# Designing a minibinder against a Burkholderiales cyclase

Target cyclase sequence: MYIDLTLSIDIQDPIIAKASADPDSYMSRGHIGTHLDVYGGQAFPPAHYCMRRGLLIDARDAGDEIGLTVLAGREFQAGDFLIFHTGHLARHVYGSRPYYQNQPKFSWDLVRHLAERDTGFIGLDFPGMRPGPEHNTADRIVGSRGGYVIENLANVDRLHAQAGDRTFLVCTGWTGFQGSTGLSCRVVAHLD

Starting binder sequence: SQDEVAEEYIEENFSDSQKDRIREFIKENYDFILDVYKDPEERKELLQQQKEQITFDEIIDELE

Predicted complex (target, then binder):
């Protein structure tokens, strides 16, 4: 069974059309829909990251700040693709003001712990690990250990319903746009 | 001390309408920015990324 975790973008949506065409907008810089961040001169993910062992972390009841307790009882390995399920993208329209203003965030302890565990990908169904000026700092903490954040994952609720606590395979491809700080990506889970 | 690199970057890279927004962002986050972004070049990167957010916010404002 394949579940596509890539957010579908309507290029005729007036906000998307205008923001993706404006060279000064973050969407024209690759931060549109499902994408991974490469701030601070971070290299692209290594090619072997295209296939990772994946698992879900249930964060639906964590509130506005997601702490270490969401990892309780979950075993994962260095290089894994951890997908955090908050339900945020199911509750708010992508590209809307509430999608950004109401976003959940990771505690700093969670950000540092994921980096220390050498997590390969951190997948989010929301805009980013921390908002505002803290966003790039959080990404660089993970990136200093060779990890990458993938933002705006779709269908995470469907994946959670099918996989539960099981592990699965995640196939990820990204664009090769040198000089961009965001790389559009395709993310597909494969369940046995 | 004054942050000449950041002030020059704002003057060269932000429109007049955006300057109020970026100055408010800096004011609201002043202690964090100074504590975390000690390298002037890192502060320029932060300002550029915030410009990209401001530009998106202006598009939403126009289309509402």
């Amino acid at each position: 069974m394949y579940i596509d975790l890539t957010l579908s973008i309507d290029i005729q949506d007036p906000i998307i059309a205008k923001a993706s065409a404006d060279p000064d907008s973050y969407m024209s810089r690759g931060h549109i829909g499902t994408h991974l961040d490469v701030y601070g001169g971070q290299a692209f993910p290594p090619a072997h990251y295209c296939m990772r062992r994946g698992l879900l972390i249930d964060a639906r009841d964590a509130g506005d700040e997601i702490g270490l307790t969401v990892l309780a009882g979950r075993e994962f390995q260095a290089g894994d693709f951890l997908i955090f399920h908050t339900g945020h993208l199911a509750r708010h329209v992508y590209g809307s003001r509430p999608y950004y203003q109401n976003q959940p965030k990771f505690s700093w302890d969670l950000v540092r712990h994921l980096a220390e565990r050498d997590t390969g990908f951190i997948g989010l169904d929301f805009p980013g690990m921390r908002p505002g000026p803290e966003h790039n700092t959080a990404d660089r903490i993970v990136g200093s250990r060779g990890g990458y954040v993938i933002e705006n994952l779709a269908n995470v609720d469907r994946l959670h319903a099918q996989a539960g606590d099981r592990t699965f395979l995640v196939c990820t491809g990204w664009t090769g746009f040198q000089g961009s700080t965001g790389l559009s990506c395709r993310v597909v889970a494969h369940l046995d | 001390s004054q942050d000449e690199v950041a002030e020059e970057y704002i003057e060269e890279n932000f429109s007049d309408s955006q300057k109020d927004r970026i100055r408010e962002f800096i004011k609201e986050n002043y202690d964090f920015i100074l504590d975390v972004y000690k390298d002037p070049e890192e502060r320029k990167e932060l300002l550029q990324q915030q410009k990209e957010q401001i530009t998106f916010d202006e598009i939403i404002d126009e289309l509402e």

All structures and effects here are computed predictions, not measurements.

## Helix 3 and the preceding loop

Problem: Which way does predicted affinity move with Q49M+E52Y?

Solution: Sharply downward, so the starting design remains the template, the best design so far. Binder Gln49 originally hydrogen-bonds to target Asn136, and binder Glu52 forms a salt bridge with target Arg29. Losing these polar partners may matter, but the variant cannot be placed reliably.

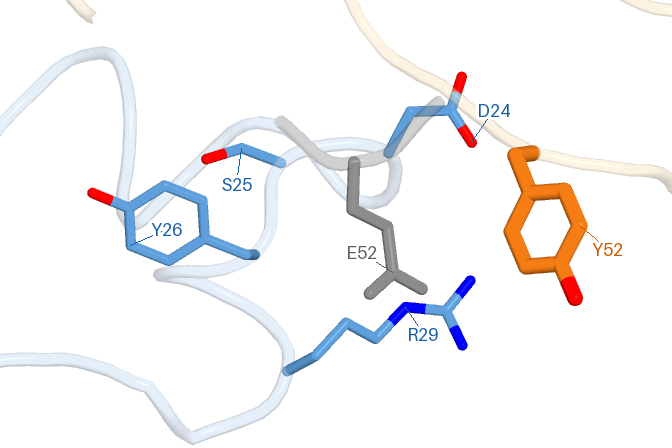
E52Y is overlaid on the template's pose, with the old side chain gray, the new one orange, and target Asp24, Ser25, Tyr26 and Arg29 blue. Only one of the repeated predictions is pictured each time, with dashes for its possible hydrogen bonds; the text goes by what most predictions agree on, which may be fewer bonds.

Problem: What does L46V+F56D+I60V+D61E do to modelled binding?

Solution: It weakens binding. Binder Phe56 lies against target Ile15, Ala19, Tyr26, Met27, Gly95 and Tyr100. Aspartate makes hydrogen bonds but leaves much of this largely nonpolar patch uncovered, a likely cost. The shorter binder Val46 also loses target Pro133.

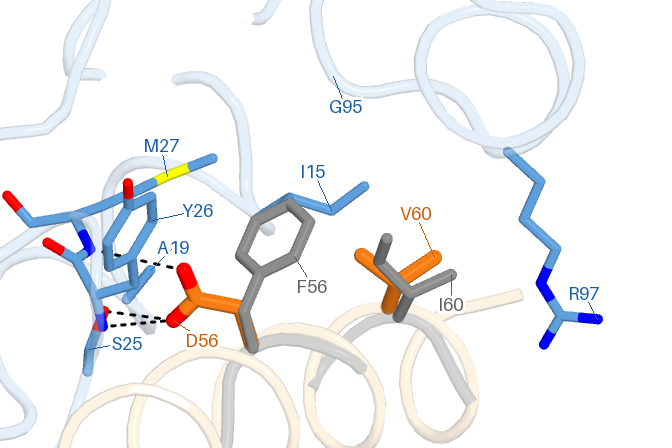
F56D+I60V is shown with target Ile15, Ala19, Tyr26 and Met27.

Problem: Is Y37W+K51H predicted to bind worse than the template?

Solution: Yes, far worse, and its placement is uncertain. Tryptophan lacks the hydroxyl of binder Tyr37, a residue that hydrogen-bonds to the target's Thr137 and Pro133 backbone. Mostly neutral histidine is unlikely to preserve binder Lys51's salt bridge to target Asp24. Either change could be responsible.

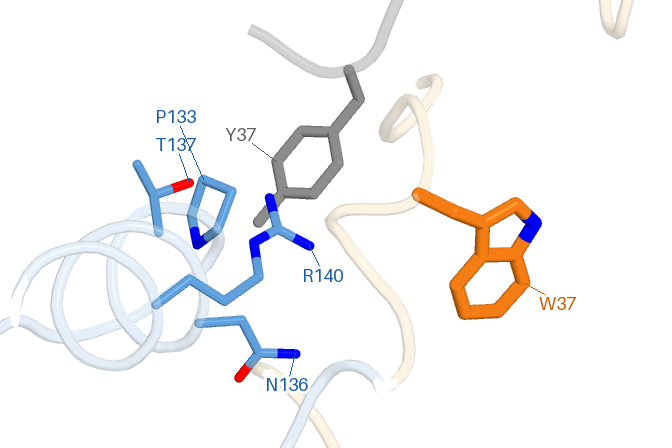
Y37W is overlaid on the template's pose near target Pro133 and Thr137.

Problem: Where does expected affinity go with Q49M+F56Y+I60L+L63N?

Solution: Upward, and this variant becomes the template. Binder Tyr56 keeps most of phenylalanine's packing and adds a hydrogen bond to the target's Gly95 backbone, while binder Leu60 reaches target Arg97 as well as Ile15. These gains plausibly outweigh binder Met49 losing the bond to target Asn136 and binder Asn63 losing touch with target Pro14.

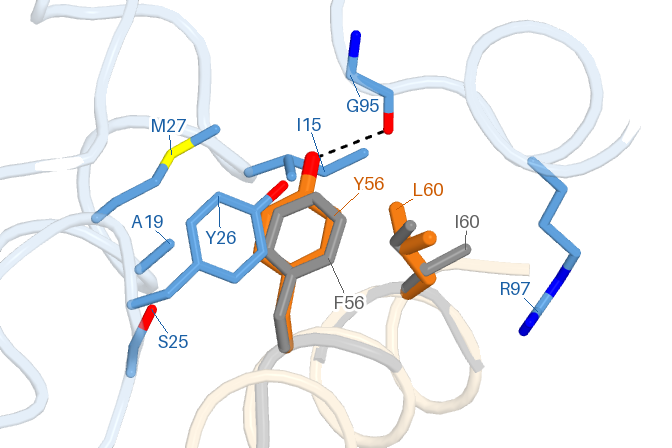
F56Y+I60L is shown with target Ile15, Tyr26, Gly95 and Arg97.

## The amino terminus and helices 2 and 3

Problem: What does Q2L+L34K do to predicted binding?

Solution: It strengthens binding, and both substitutions join the template. Neither position steadily touches the target before or after, so the contacts do not explain the gain.

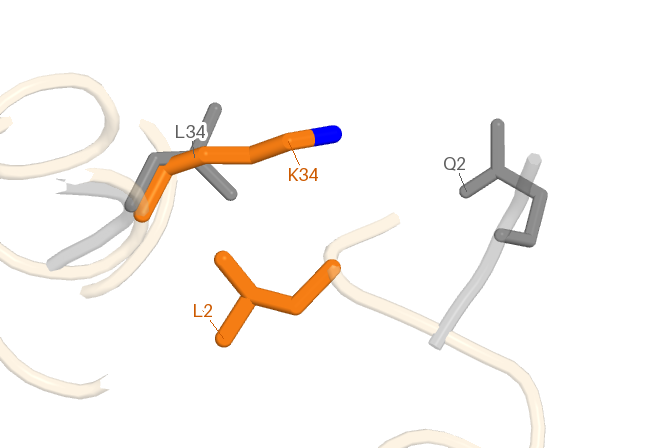
Q2L+L34K is shown with the old binder overlaid on the new pose and no target residue close enough to draw.

Problem: Is L46Y+E52Y expected to bind worse than the template?

Solution: Yes. Binder Tyr52 hydrogen-bonds to target Arg29 but cannot pair charges as glutamate does. Binder Tyr46 gains a bond to the target's Pro133 backbone while binder Tyr37 loses its own, which suggests competition for that partner.

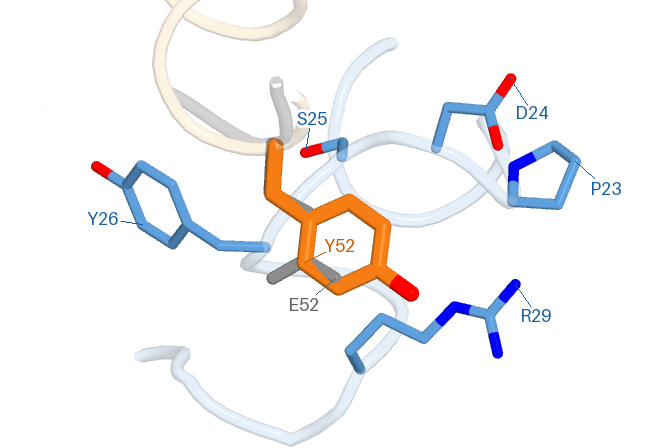
E52Y is shown with target Asp24, Ser25, Tyr26 and Arg29.

Problem: In which direction does V36N+E42L move computed affinity?

Solution: Upward, and both substitutions are carried forward. Binder Asn36 still touches target Thr137, and its backbone now hydrogen-bonds to target Arg140. Binder Leu42 rests against this arginine, which glutamate only grazes, and binder Tyr37 joins it. Packing along the long arginine side chain may repay the salt bridge that binder Glu45 loses with it.

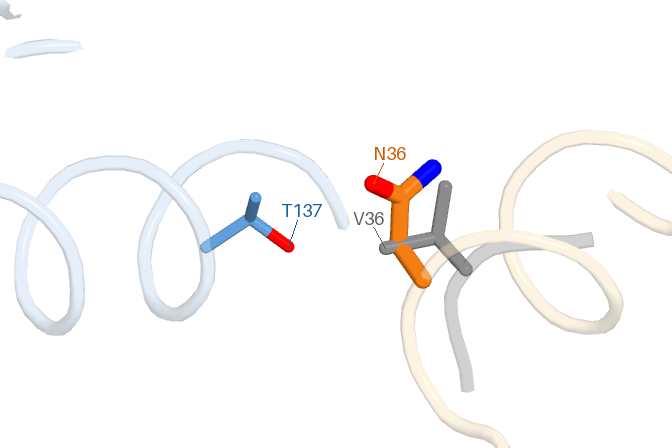
V36N is shown with target Thr137.

Problem: How does F32Y+E45W affect modelled binding?

Solution: It weakens binding greatly. Binder Tyr32 gains a hydrogen bond to target Thr137 but loses phenylalanine's contact with target Trp108. Binder Trp45 gives up glutamate's bond to the target's Gly40 backbone, and binder Asn36 loses its contacts. The larger side chains may disturb the fit nearby.

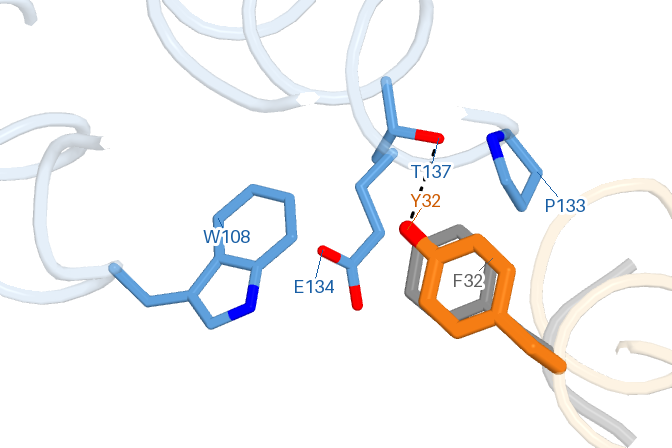
F32Y is shown with target Trp108, Pro133, Glu134 and Thr137.

Problem: Is L42W+Y56D a poorer predicted binder than the template?

Solution: Yes. Binder Trp42 still meets target Arg140, but binder Asp56 abandons target Ile15, Ala19, Met27 and Gly95. As before, its hydrogen bond to target Ser25 seems a poor exchange for a ring's broad packing.

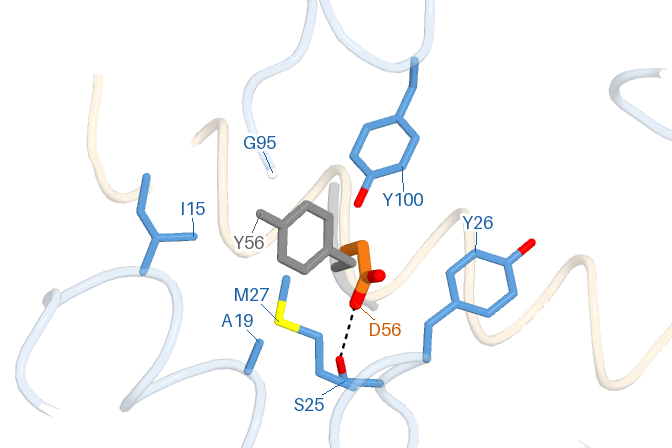
Y56D is shown with target Ile15, Ala19, Ser25, Met27 and Gly95.

Problem: Which way does T55W+L60M shift predicted affinity?

Solution: Steeply downward. Binder Trp55 adds target Lys18, Ala19 and Asp22 to threonine's contacts, yet binder positions 56 and 60 both lose target Ile15. The bulky ring may push the helix out of place, although the methionine could also contribute.

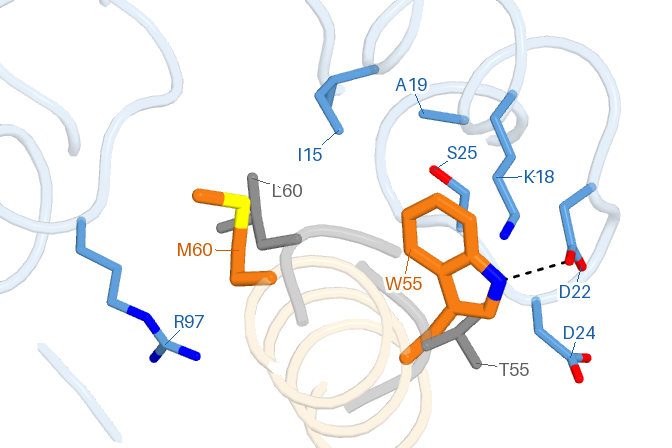
T55W+L60M is shown with target Ile15, Lys18, Asp22 and Arg97.

Problem: What does F32Y+N36V+M49Y+E52Y do to expected binding?

Solution: It weakens binding. Binder Tyr49 keeps the contact with target Tyr39, but the other substitutions give up packing against target Trp108, the hydrogen bond to target Arg140 and the salt bridge to target Arg29. Their individual costs cannot be separated.

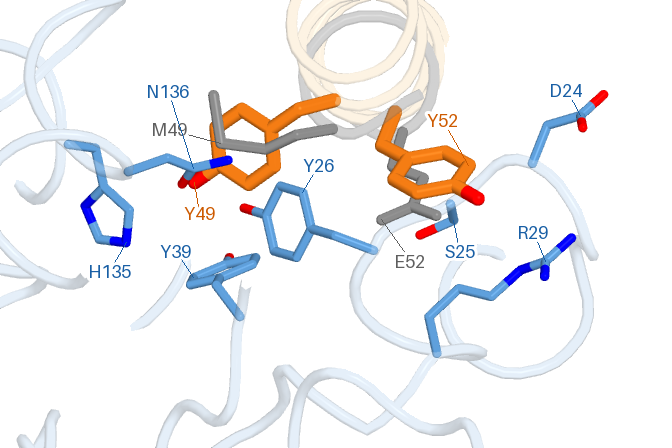
M49Y+E52Y is shown with target Tyr26, Arg29, Tyr39 and Asn136.

## Helix 3 and the carboxyl terminus

Problem: Is I59W+L60D modelled as binding worse than the template?

Solution: Yes, much worse, with no dependable bound arrangement. In the template, binder Ile59 touches target Lys18 and Ala19, and binder Leu60 touches target Ile15 and Arg97. Tryptophan may be too large here, and aspartate would put a charge beside a nonpolar side chain.

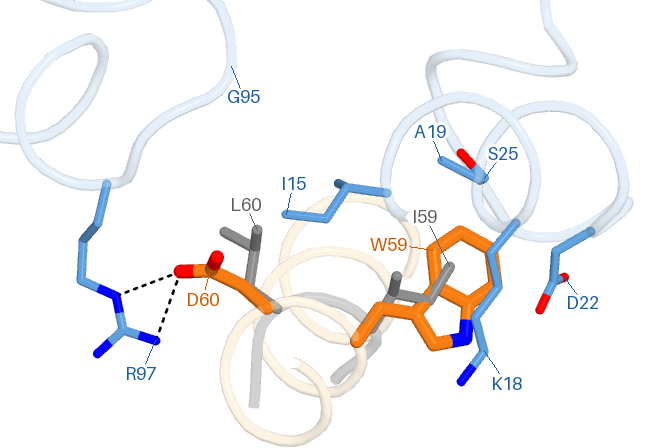
I59W+L60D is shown with target Ile15, Lys18, Ala19 and Arg97.

Problem: Where does computed affinity move with L60V+N63T?

Solution: Downward. Binder Thr63 gains a hydrogen bond to target Lys18, but binder Val60 loses target Arg97 and, farther away, binder Asn36 loses its contacts. Both new residues branch close to the backbone, which may suit a helix poorly.

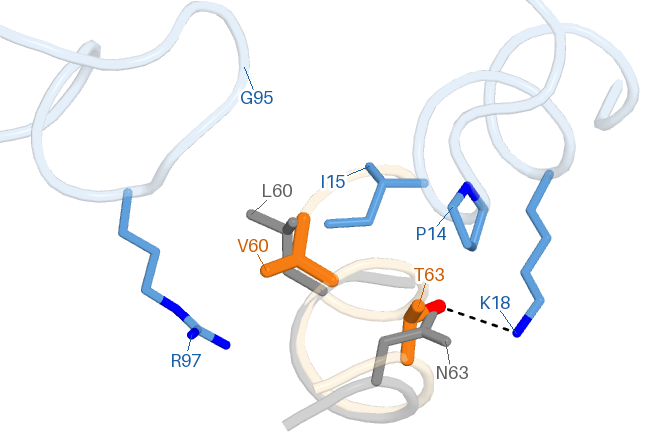
L60V+N63T is shown with target Pro14, Ile15, Lys18 and Arg97.

Problem: What effect does Y56M+N63I have on predicted binding?

Solution: Nothing notable, and the template stays. Binder Met56 retains target Ala19, Tyr26 and Met27 but loses Ile15 and Gly95, while binder Ile63 adds target Pro14 and Lys18. The changes may offset each other, or a sizeable nonpolar side chain may suffice at position 56.

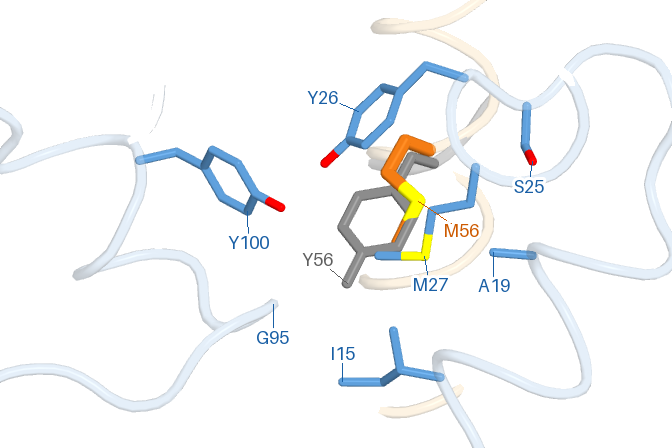
Y56M is shown with target Ile15, Ala19, Tyr26, Met27 and Gly95.

Problem: Is M49T+K51N+E52W+E64Y expected to bind less well than the template?

Solution: Yes, far less well, and no trustworthy placement emerges. Binder Lys51, Glu52 and Glu64 pair with target Asp24, Arg29 and Arg97, respectively. Neutral replacements cannot form these salt bridges, which plausibly contributes.

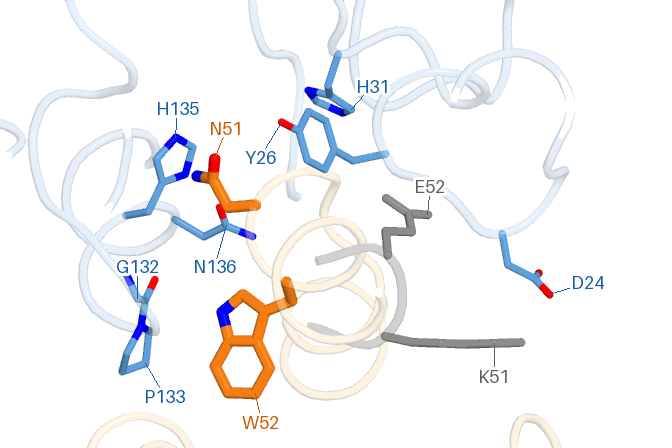
K51N+E52W is overlaid on the template's pose near target Asp24, Tyr26, His31 and His135.

## Helix 2 and the start of helix 3

Problem: Which direction does modelled affinity take with F32M+L42Y?

Solution: Far downward. Binder Met32 loses the ring's contacts with target Trp108 and Thr137. Binder Tyr42 adds hydrogen bonds to target Asn136 and Thr137, but binder Asn36 and Tyr37 lose theirs to target Arg140 and Pro133. The new bonds apparently fail to compensate.

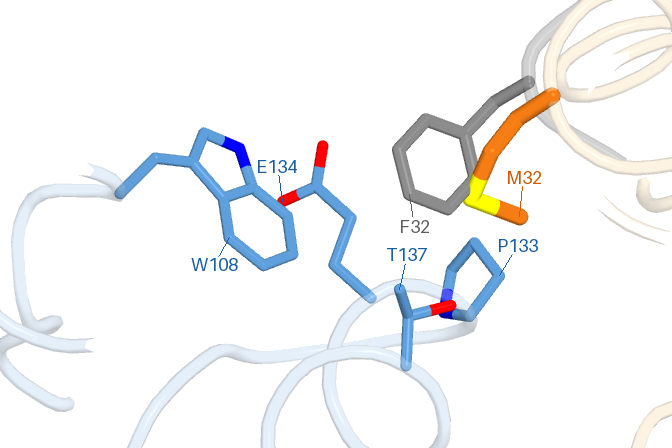
F32M is shown with target Trp108, Pro133, Glu134 and Thr137.

## What the target wants

The best design carries Q2L+L34K+V36N+E42L+Q49M+F56Y+I60L+L63N. It is predicted to bind far better than the start, with a confidently modelled interface.

Final sequence: SLDEVAEEYIEENFSDSQKDRIREFIKENYDFIKDNYKDPELRKELLQMQKEQITYDEILDENE

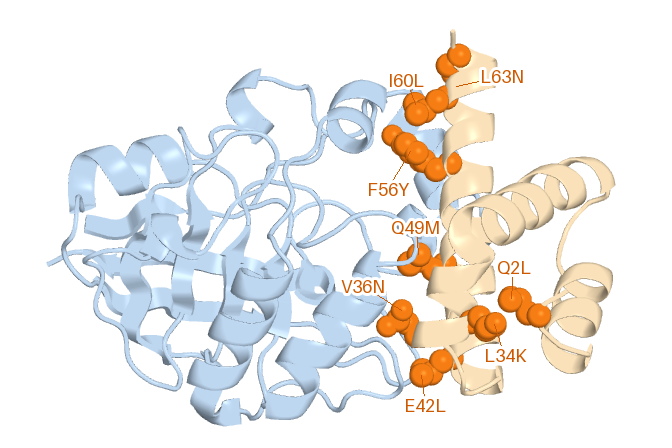
The final complex shows the target in pale blue, the binder in pale orange, and side chains that differ from the start as orange spheres.

Because the substitutions come in groups, preferences at single positions are inferences. Along the target's Ile15, Ala19, Tyr26 and Met27, the predictions favor a large, uncharged side chain at binder position 56, tyrosine or perhaps methionine, supported by binder Ile59 and Leu60. They also favor keeping binder Lys51 and Glu52 opposite target Asp24 and Arg29, and an acidic binder tail near target Lys18 and Arg97.

On the other patch, they favor binder Phe32 against target Trp108 and Pro133, binder Tyr37 bonded to that proline's backbone, and binder Asn36 and Leu42 beside target Arg140. Binder Leu2 and Lys34 are favored together, for reasons the contacts leave open.

The predictions argue against aspartate at binder positions 56 and 60, valine at 60, aromatic rings at 52, replacing Phe32, and introducing tryptophan at the interface positions tried. They tend to disfavor new contacts that displace established packing or charge pairs.